Biochemist: What are we starting from?

Structural biologist: An antibody Fv modelled against Cys-tRNA(Pro)/Cys-tRNA(Cys) deacylase. The structures and binding effects are computed, so however plausible, they remain unmeasured predictions.

Biochemist: Here is the target sequence: MLRKHQVSFEEHPYPYEEHGGTSVSARELGVPEHAVVKTLVMQDEAARPMIVLMHGDCKVSTKNLARSIGCKSVEPCKPEVAQRHSGYLIGGTSPFSTRKAMPVYVEQSILDLPRIYINGGRRGFLVSLAPQVLIDLLKAKPVQCALQD

And the starting design, numbered sequentially along each chain: VH: DVQLQESGPSLVKPSQTLSLTCSVTGDSITRGSWSWIRKFPGNRLEYMGYVDDRGGGKYNPSLKSRISITRDTSKNQYYLDLNSVTTEDTATYYCANLNRGYWGQGTLVTVSA VL: DIVLTQSPATLSVTPGNSVSLSCRASQSIGWNLHWYQQKSHESPRLLIKFANFLQSGIPSRFSGSGSGTDFTLSINSVETEDFGMYFCQQRSLGNTTFGGGTKLEIK

How does it sit?

Structural biologist: VL covers two target helices and a strand. VL F50 and F53 lie over a largely nonpolar patch around target P142, W31 meets K141, N32 meets I135, and L93 meets D136. VL K49 and VH N99 converge on target D112, while VH D53 and R54 face R115 in a target loop.

Biochemist: VL K49, a framework residue, forms a salt bridge with target D112. Is K49Y predicted to reduce affinity?

Structural biologist: Yes, it reduces it, and no reliable binding pose emerges. Tyrosine has no positive charge to offer the aspartate, which probably explains the loss.

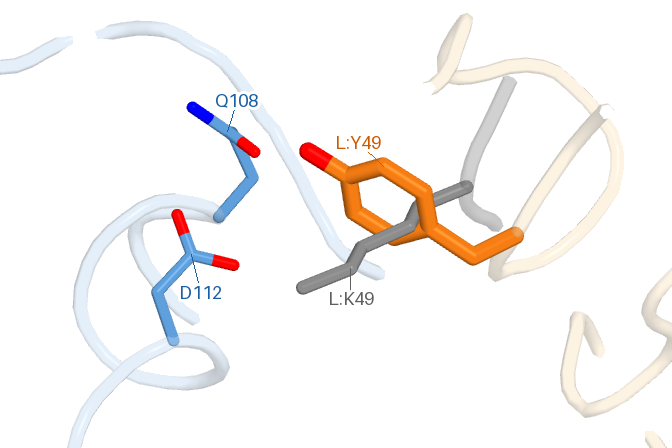
VL K49Y beside target Q108 and D112, with the old side chain gray, the new one orange and target residues blue. In every panel, a dashed line is a polar contact in that particular model; only those that persist from model to model count as bonds in the text.

Biochemist: VH D53, in CDR-H2, makes a salt bridge to target R115. Is predicted binding preserved, improved or reduced with D53F?

Structural biologist: Reduced. The Fv's placement becomes uncertain, plausibly because a bulky neutral ring cannot stand in for a charge pair.

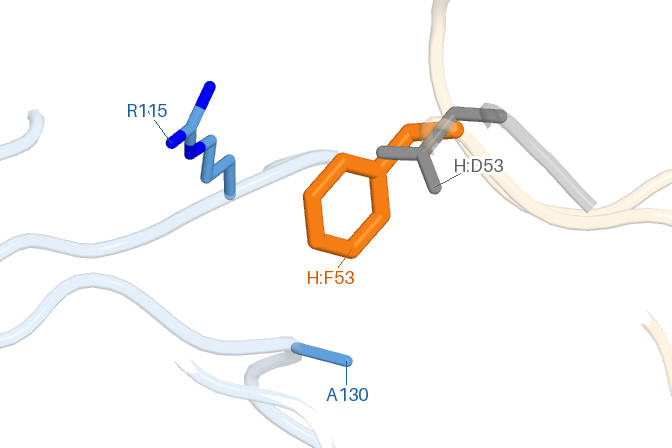
VH D53F near target R115 and A130.

Biochemist: VL F50, in CDR-L2, rests against target L111, I135 and P142. VL L93, in CDR-L3, touches target D136 and makes a backbone hydrogen bond to it. What is the verdict on F50I with L93I: help, hindrance or neither?

Structural biologist: A predicted hindrance, with no dependable pose. Isoleucine is still hydrophobic, but it branches near the backbone and may fit either site poorly. This variant cannot separate the two effects.

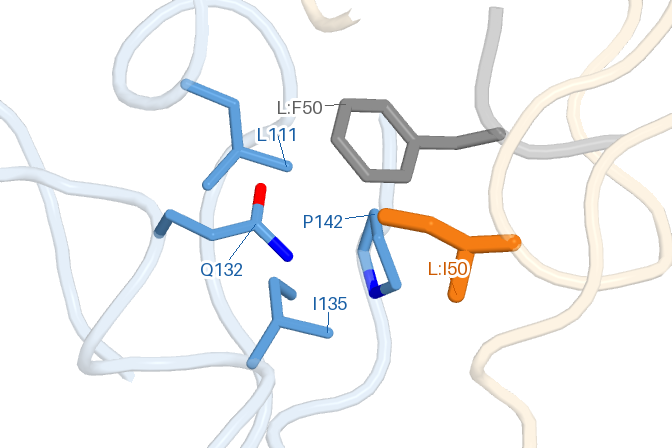
VL F50I among target L111, Q132, I135 and P142.

Biochemist: VL S92, also in CDR-L3, only grazes target D136. Does S92Y lower the expected affinity?

Structural biologist: Yes, it lowers it. The complex is too uncertain to read contacts from, though a large ring could crowd a spot that accommodates serine.

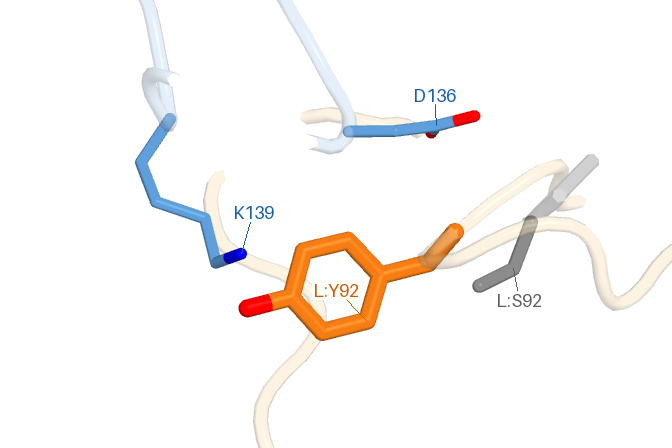
VL S92Y near target D136 and K139.

Biochemist: VH D53E keeps the negative charge that pairs with target R115. Does modelled binding hold, improve or decline?

Structural biologist: It declines, and the pose is unresolved. Glutamate is one methylene longer, so I infer that the position of the carboxylate matters as well as its charge.

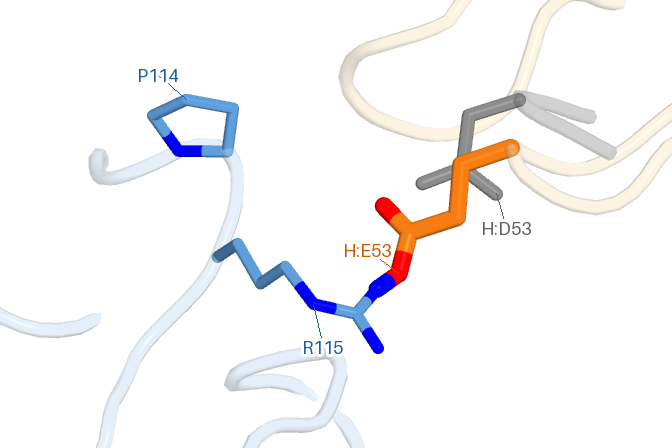
VH D53E beside target P114 and R115.

Biochemist: VH G56, in CDR-H2, has no consistent contact with the target. Is G56K a help, a hindrance or neither?

Structural biologist: A hindrance, by prediction, and no convincing pose appears. With no interaction there to lose, the contacts don't explain it.

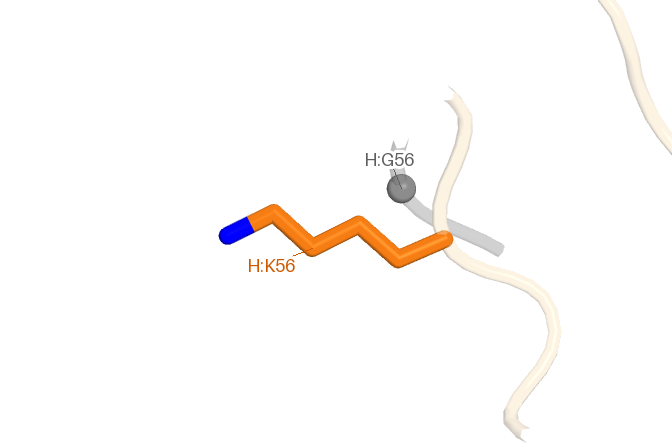
VH G56K, with no target residue close enough to draw.

Biochemist: VL R91, in CDR-L3, brushes target Q132 and D136. Is R91L expected to weaken binding?

Structural biologist: Yes, it weakens it, leaving the docking in doubt. Leucine's side chain is neutral and cannot hydrogen-bond, so it may suit those polar neighbors less well.

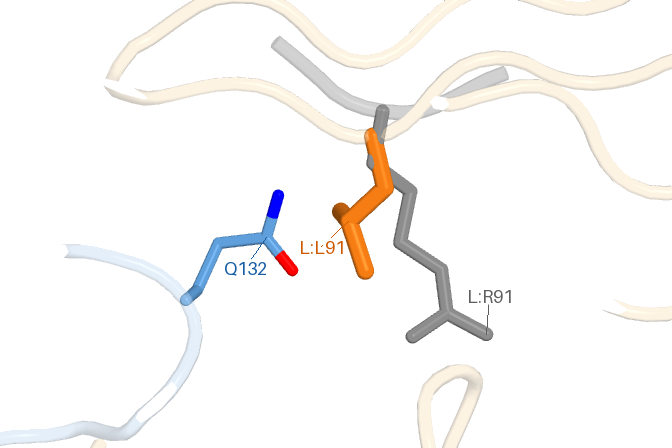
VL R91L next to target Q132.

Biochemist: VH D53 pairs with target R115, while VH R54 puts a like charge near that arginine. With D53W and R54W together, is computed binding preserved, improved or reduced?

Structural biologist: Reduced, with no trustworthy arrangement. The like charge goes, but so does the salt bridge, and adjacent tryptophans may be too bulky. Neither can be singled out.

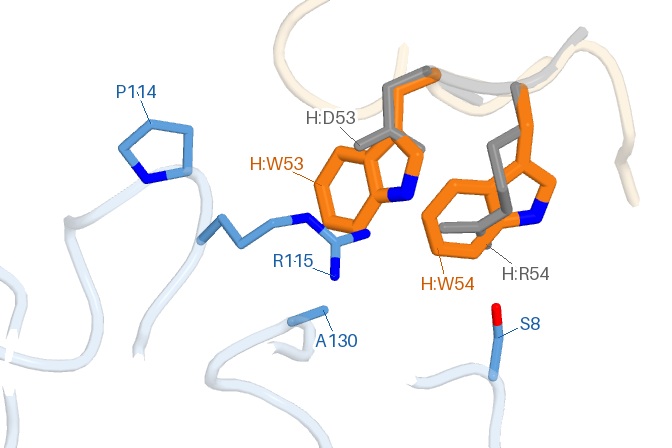
VH D53W and R54W, laid onto the earlier design's pose, near target S8, P114, R115 and A130.

Biochemist: Back to VL F50 and its contacts with target L111, I135 and P142. Does F50L alone help, hinder or do neither?

Structural biologist: It is predicted to hinder, and the Fv finds no definite placement. Together with the isoleucine variant, this suggests that the patch prefers a broad aromatic face to a smaller aliphatic group.

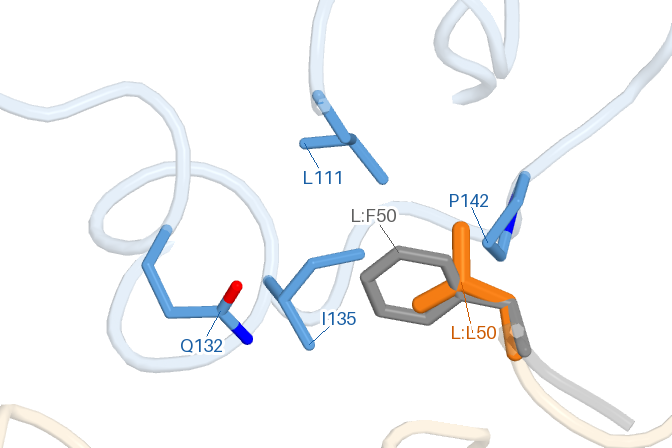
VL F50L among target L111, Q132, I135 and P142.

Biochemist: VL L93 lies against target D136, with that backbone hydrogen bond. Does L93Q reduce predicted affinity?

Structural biologist: Yes, it reduces it, and the pose is unreliable. A backbone bond could in principle survive the substitution, so leucine's particular shape and nonpolar surface probably matter.

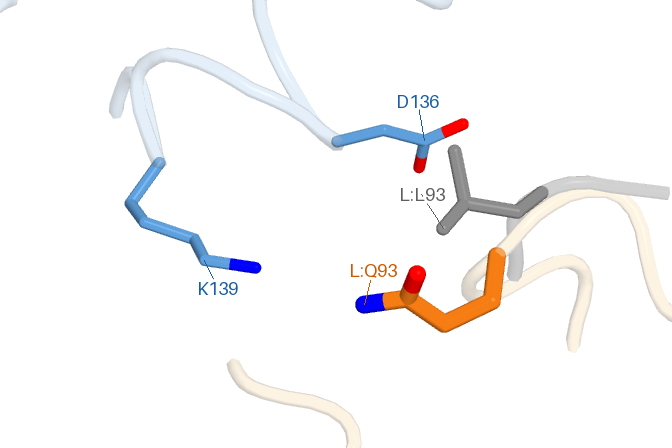
VL L93Q near target D136 and K139.

Biochemist: VH R54K swaps one basic residue for another beside target R115. Is modelled binding maintained, strengthened or weakened?

Structural biologist: Weakened, with no clear binding mode. Lysine would leave any repulsion in place, though the contacts don't say why it fares worse than arginine.

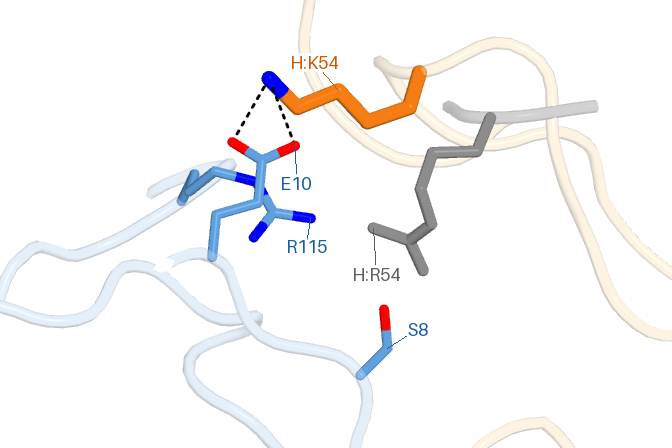
VH R54K near target S8, E10 and R115.

Biochemist: VH N99, in CDR-H3, hydrogen-bonds to the backbone of target D112. Your verdict on N99K?

Structural biologist: A predicted hindrance, and the complex is poorly defined. Lysine might look attractive near an aspartate, but the partner here is the backbone, which an amide probably suits better.

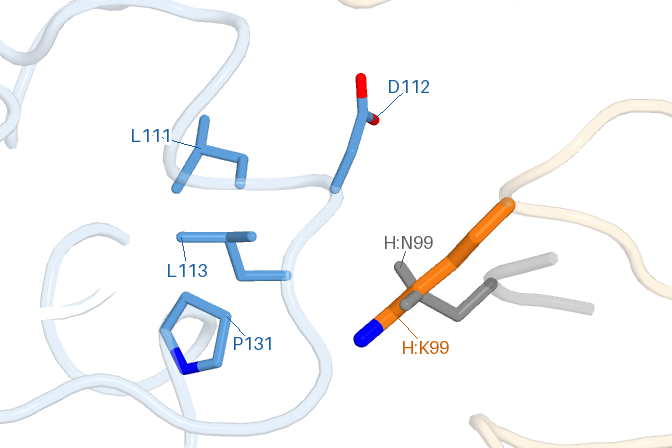
VH N99K beside target L111, D112, L113 and P131.

Biochemist: VH R54 still has its positive charge near target R115. Does R54L lower the computed affinity?

Structural biologist: No, it raises it greatly. VH L54 nestles against target S8, E10 and R115, and VL L93 gains a contact with target V133. Leucine likely removes the repulsion while fitting against the nonpolar stretches of those side chains. Lysine keeps the charge, and tryptophan came with the loss of VH D53. The R54L variant becomes the working design.

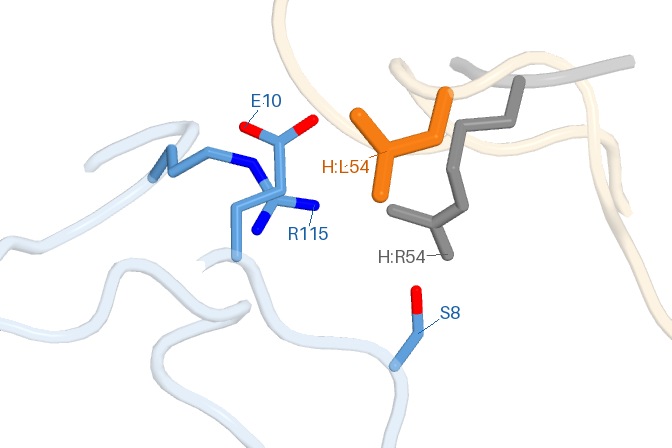
VH R54L beside target S8, E10 and R115.

Biochemist: In this working design, VH N99 hydrogen-bonds to the backbone of target L111. With N99Q, is predicted binding preserved, improved or reduced?

Structural biologist: Improved. VH Q99 bonds to the backbone at both L111 and L113 and leans on D112. Unlike lysine, glutamine keeps the amide, and its extra length seems to reach more of the backbone where the helix runs into a loop. N99Q is carried forward alongside R54L.

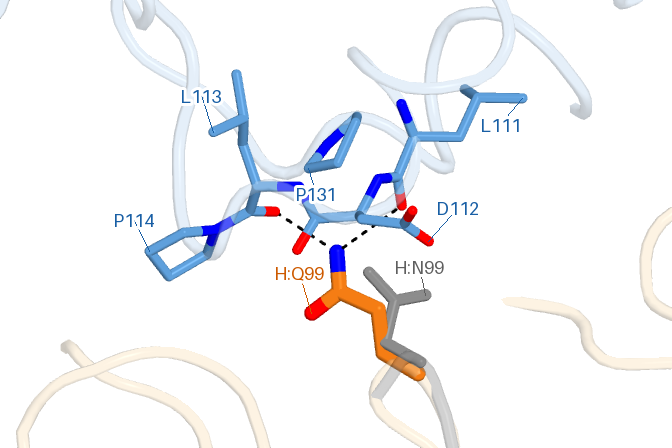
VH N99Q among target L111, D112, L113, P114 and P131.

Biochemist: VH G32, in CDR-H1, just skims target P114, and VH D53 has its salt bridge with R115. Are G32S and D53N together a help, a hindrance or neither?

Structural biologist: A severe hindrance in the prediction. VH S32 now presses against P114, and N53 keeps only a hydrogen bond to R115. VH R31 loses its contact with P114, and L54 its contact with R115. Losing the charge pair is a plausible cause, but serine could also displace the loop. Both substitutions are dropped.

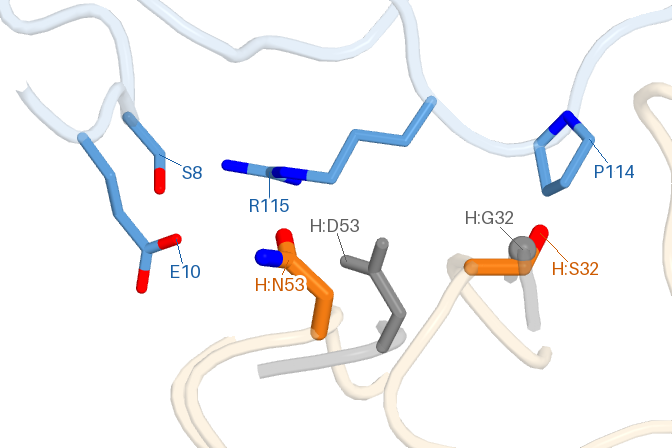
VH D53N and G32S near target S8, E10, P114 and R115.

Biochemist: Neither VH G56 nor VH K58, both in CDR-H2, touches the target consistently. Does G56K with K58V reduce expected affinity?

Structural biologist: No, it leaves it about as is. VH K56 makes a glancing contact with target Q6, and V58 has no regular partner, so there seems little to gain. G56K alone was unfavorable earlier, but both the background and position 58 differ now, so the reason is unclear. The working design stays unchanged.

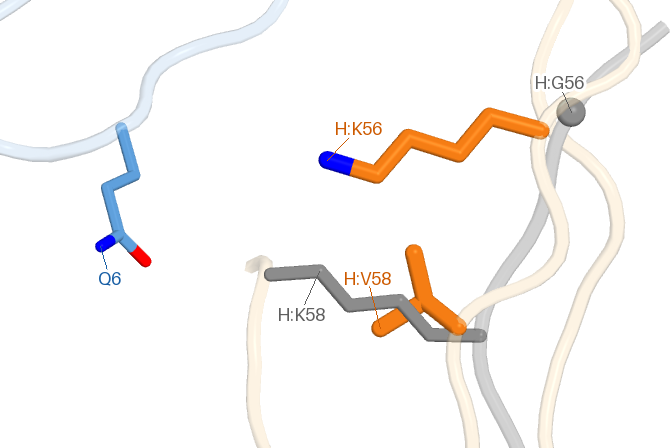
VH G56K and K58V, with target Q6.

Biochemist: VL I29, in CDR-L1, and VL G94, in CDR-L3, also lack lasting target contacts. Following I29L and G94L, is modelled binding preserved, improved or reduced?

Structural biologist: Improved, and both are kept. Neither leucine engages the target steadily, so direct contacts don't account for the gain. They may adjust the VL loops, but neither can be credited separately.

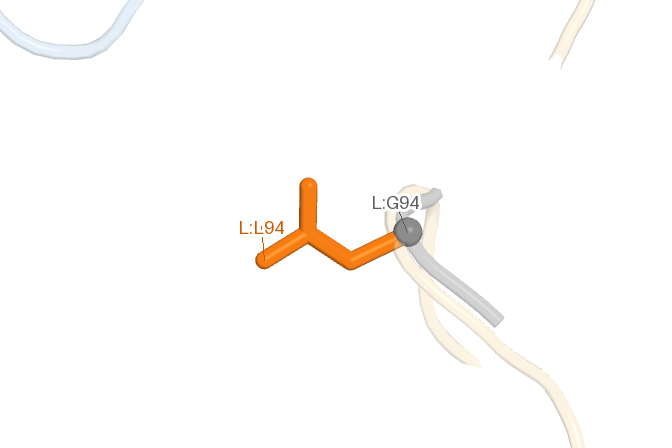
VL G94L, with no target residue near enough to draw.

Biochemist: Which design comes out best overall?

Structural biologist: The one carrying VH R54L and N99Q with VL I29L and G94L. It is predicted to bind far better than the start, with a well-defined interface. Its sequence is: VH: DVQLQESGPSLVKPSQTLSLTCSVTGDSITRGSWSWIRKFPGNRLEYMGYVDDLGGGKYNPSLKSRISITRDTSKNQYYLDLNSVTTEDTATYYCANLQRGYWGQGTLVTVSA VL: DIVLTQSPATLSVTPGNSVSLSCRASQSLGWNLHWYQQKSHESPRLLIKFANFLQSGIPSRFSGSGSGTDFTLSINSVETEDFGMYFCQQRSLLNTTFGGGTKLEIK

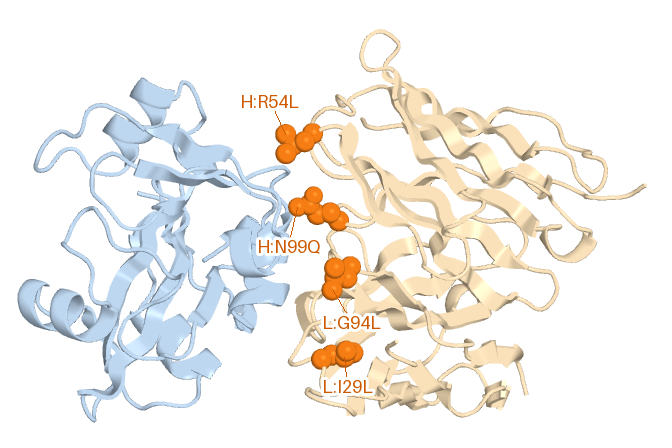
The whole final complex, with the target pale blue, the binder pale orange and side chains that differ from the start as orange spheres.

Biochemist: So what does this target want from a binder?

Structural biologist: The predictions favor aromatic cover for its nonpolar patch, with VL F50 over target L111, I135 and P142, and VL F53 over Q108, P142 and V143. VL W31 and N32 flank them, although those two and F53 are untested by substitution. Charged partners are favored at two sites: VL K49 for target D112, and the short carboxylate of VH D53 for target R115.

They also favor glutamine at VH 99 for the backbone of target L111 and L113, with VH R100 against D112 and VH R31 against P114. Along the neighboring helix, VL R91 hydrogen-bonds to target Q132, while VL L93 rests on Q132 and V133 and keeps its backbone bond to D136. At VH 54, uncharged leucine does best among the residues tried, although its own contacts are not prominent in the final model.

The predictions argue against positive charge at VH 54 or 99, losing either salt bridge, lengthening VH D53, and a bulky ring at VL 92. They also disfavor trading VL F50 for an aliphatic residue, VL R91 for a nonpolar one or VL L93 for a polar one.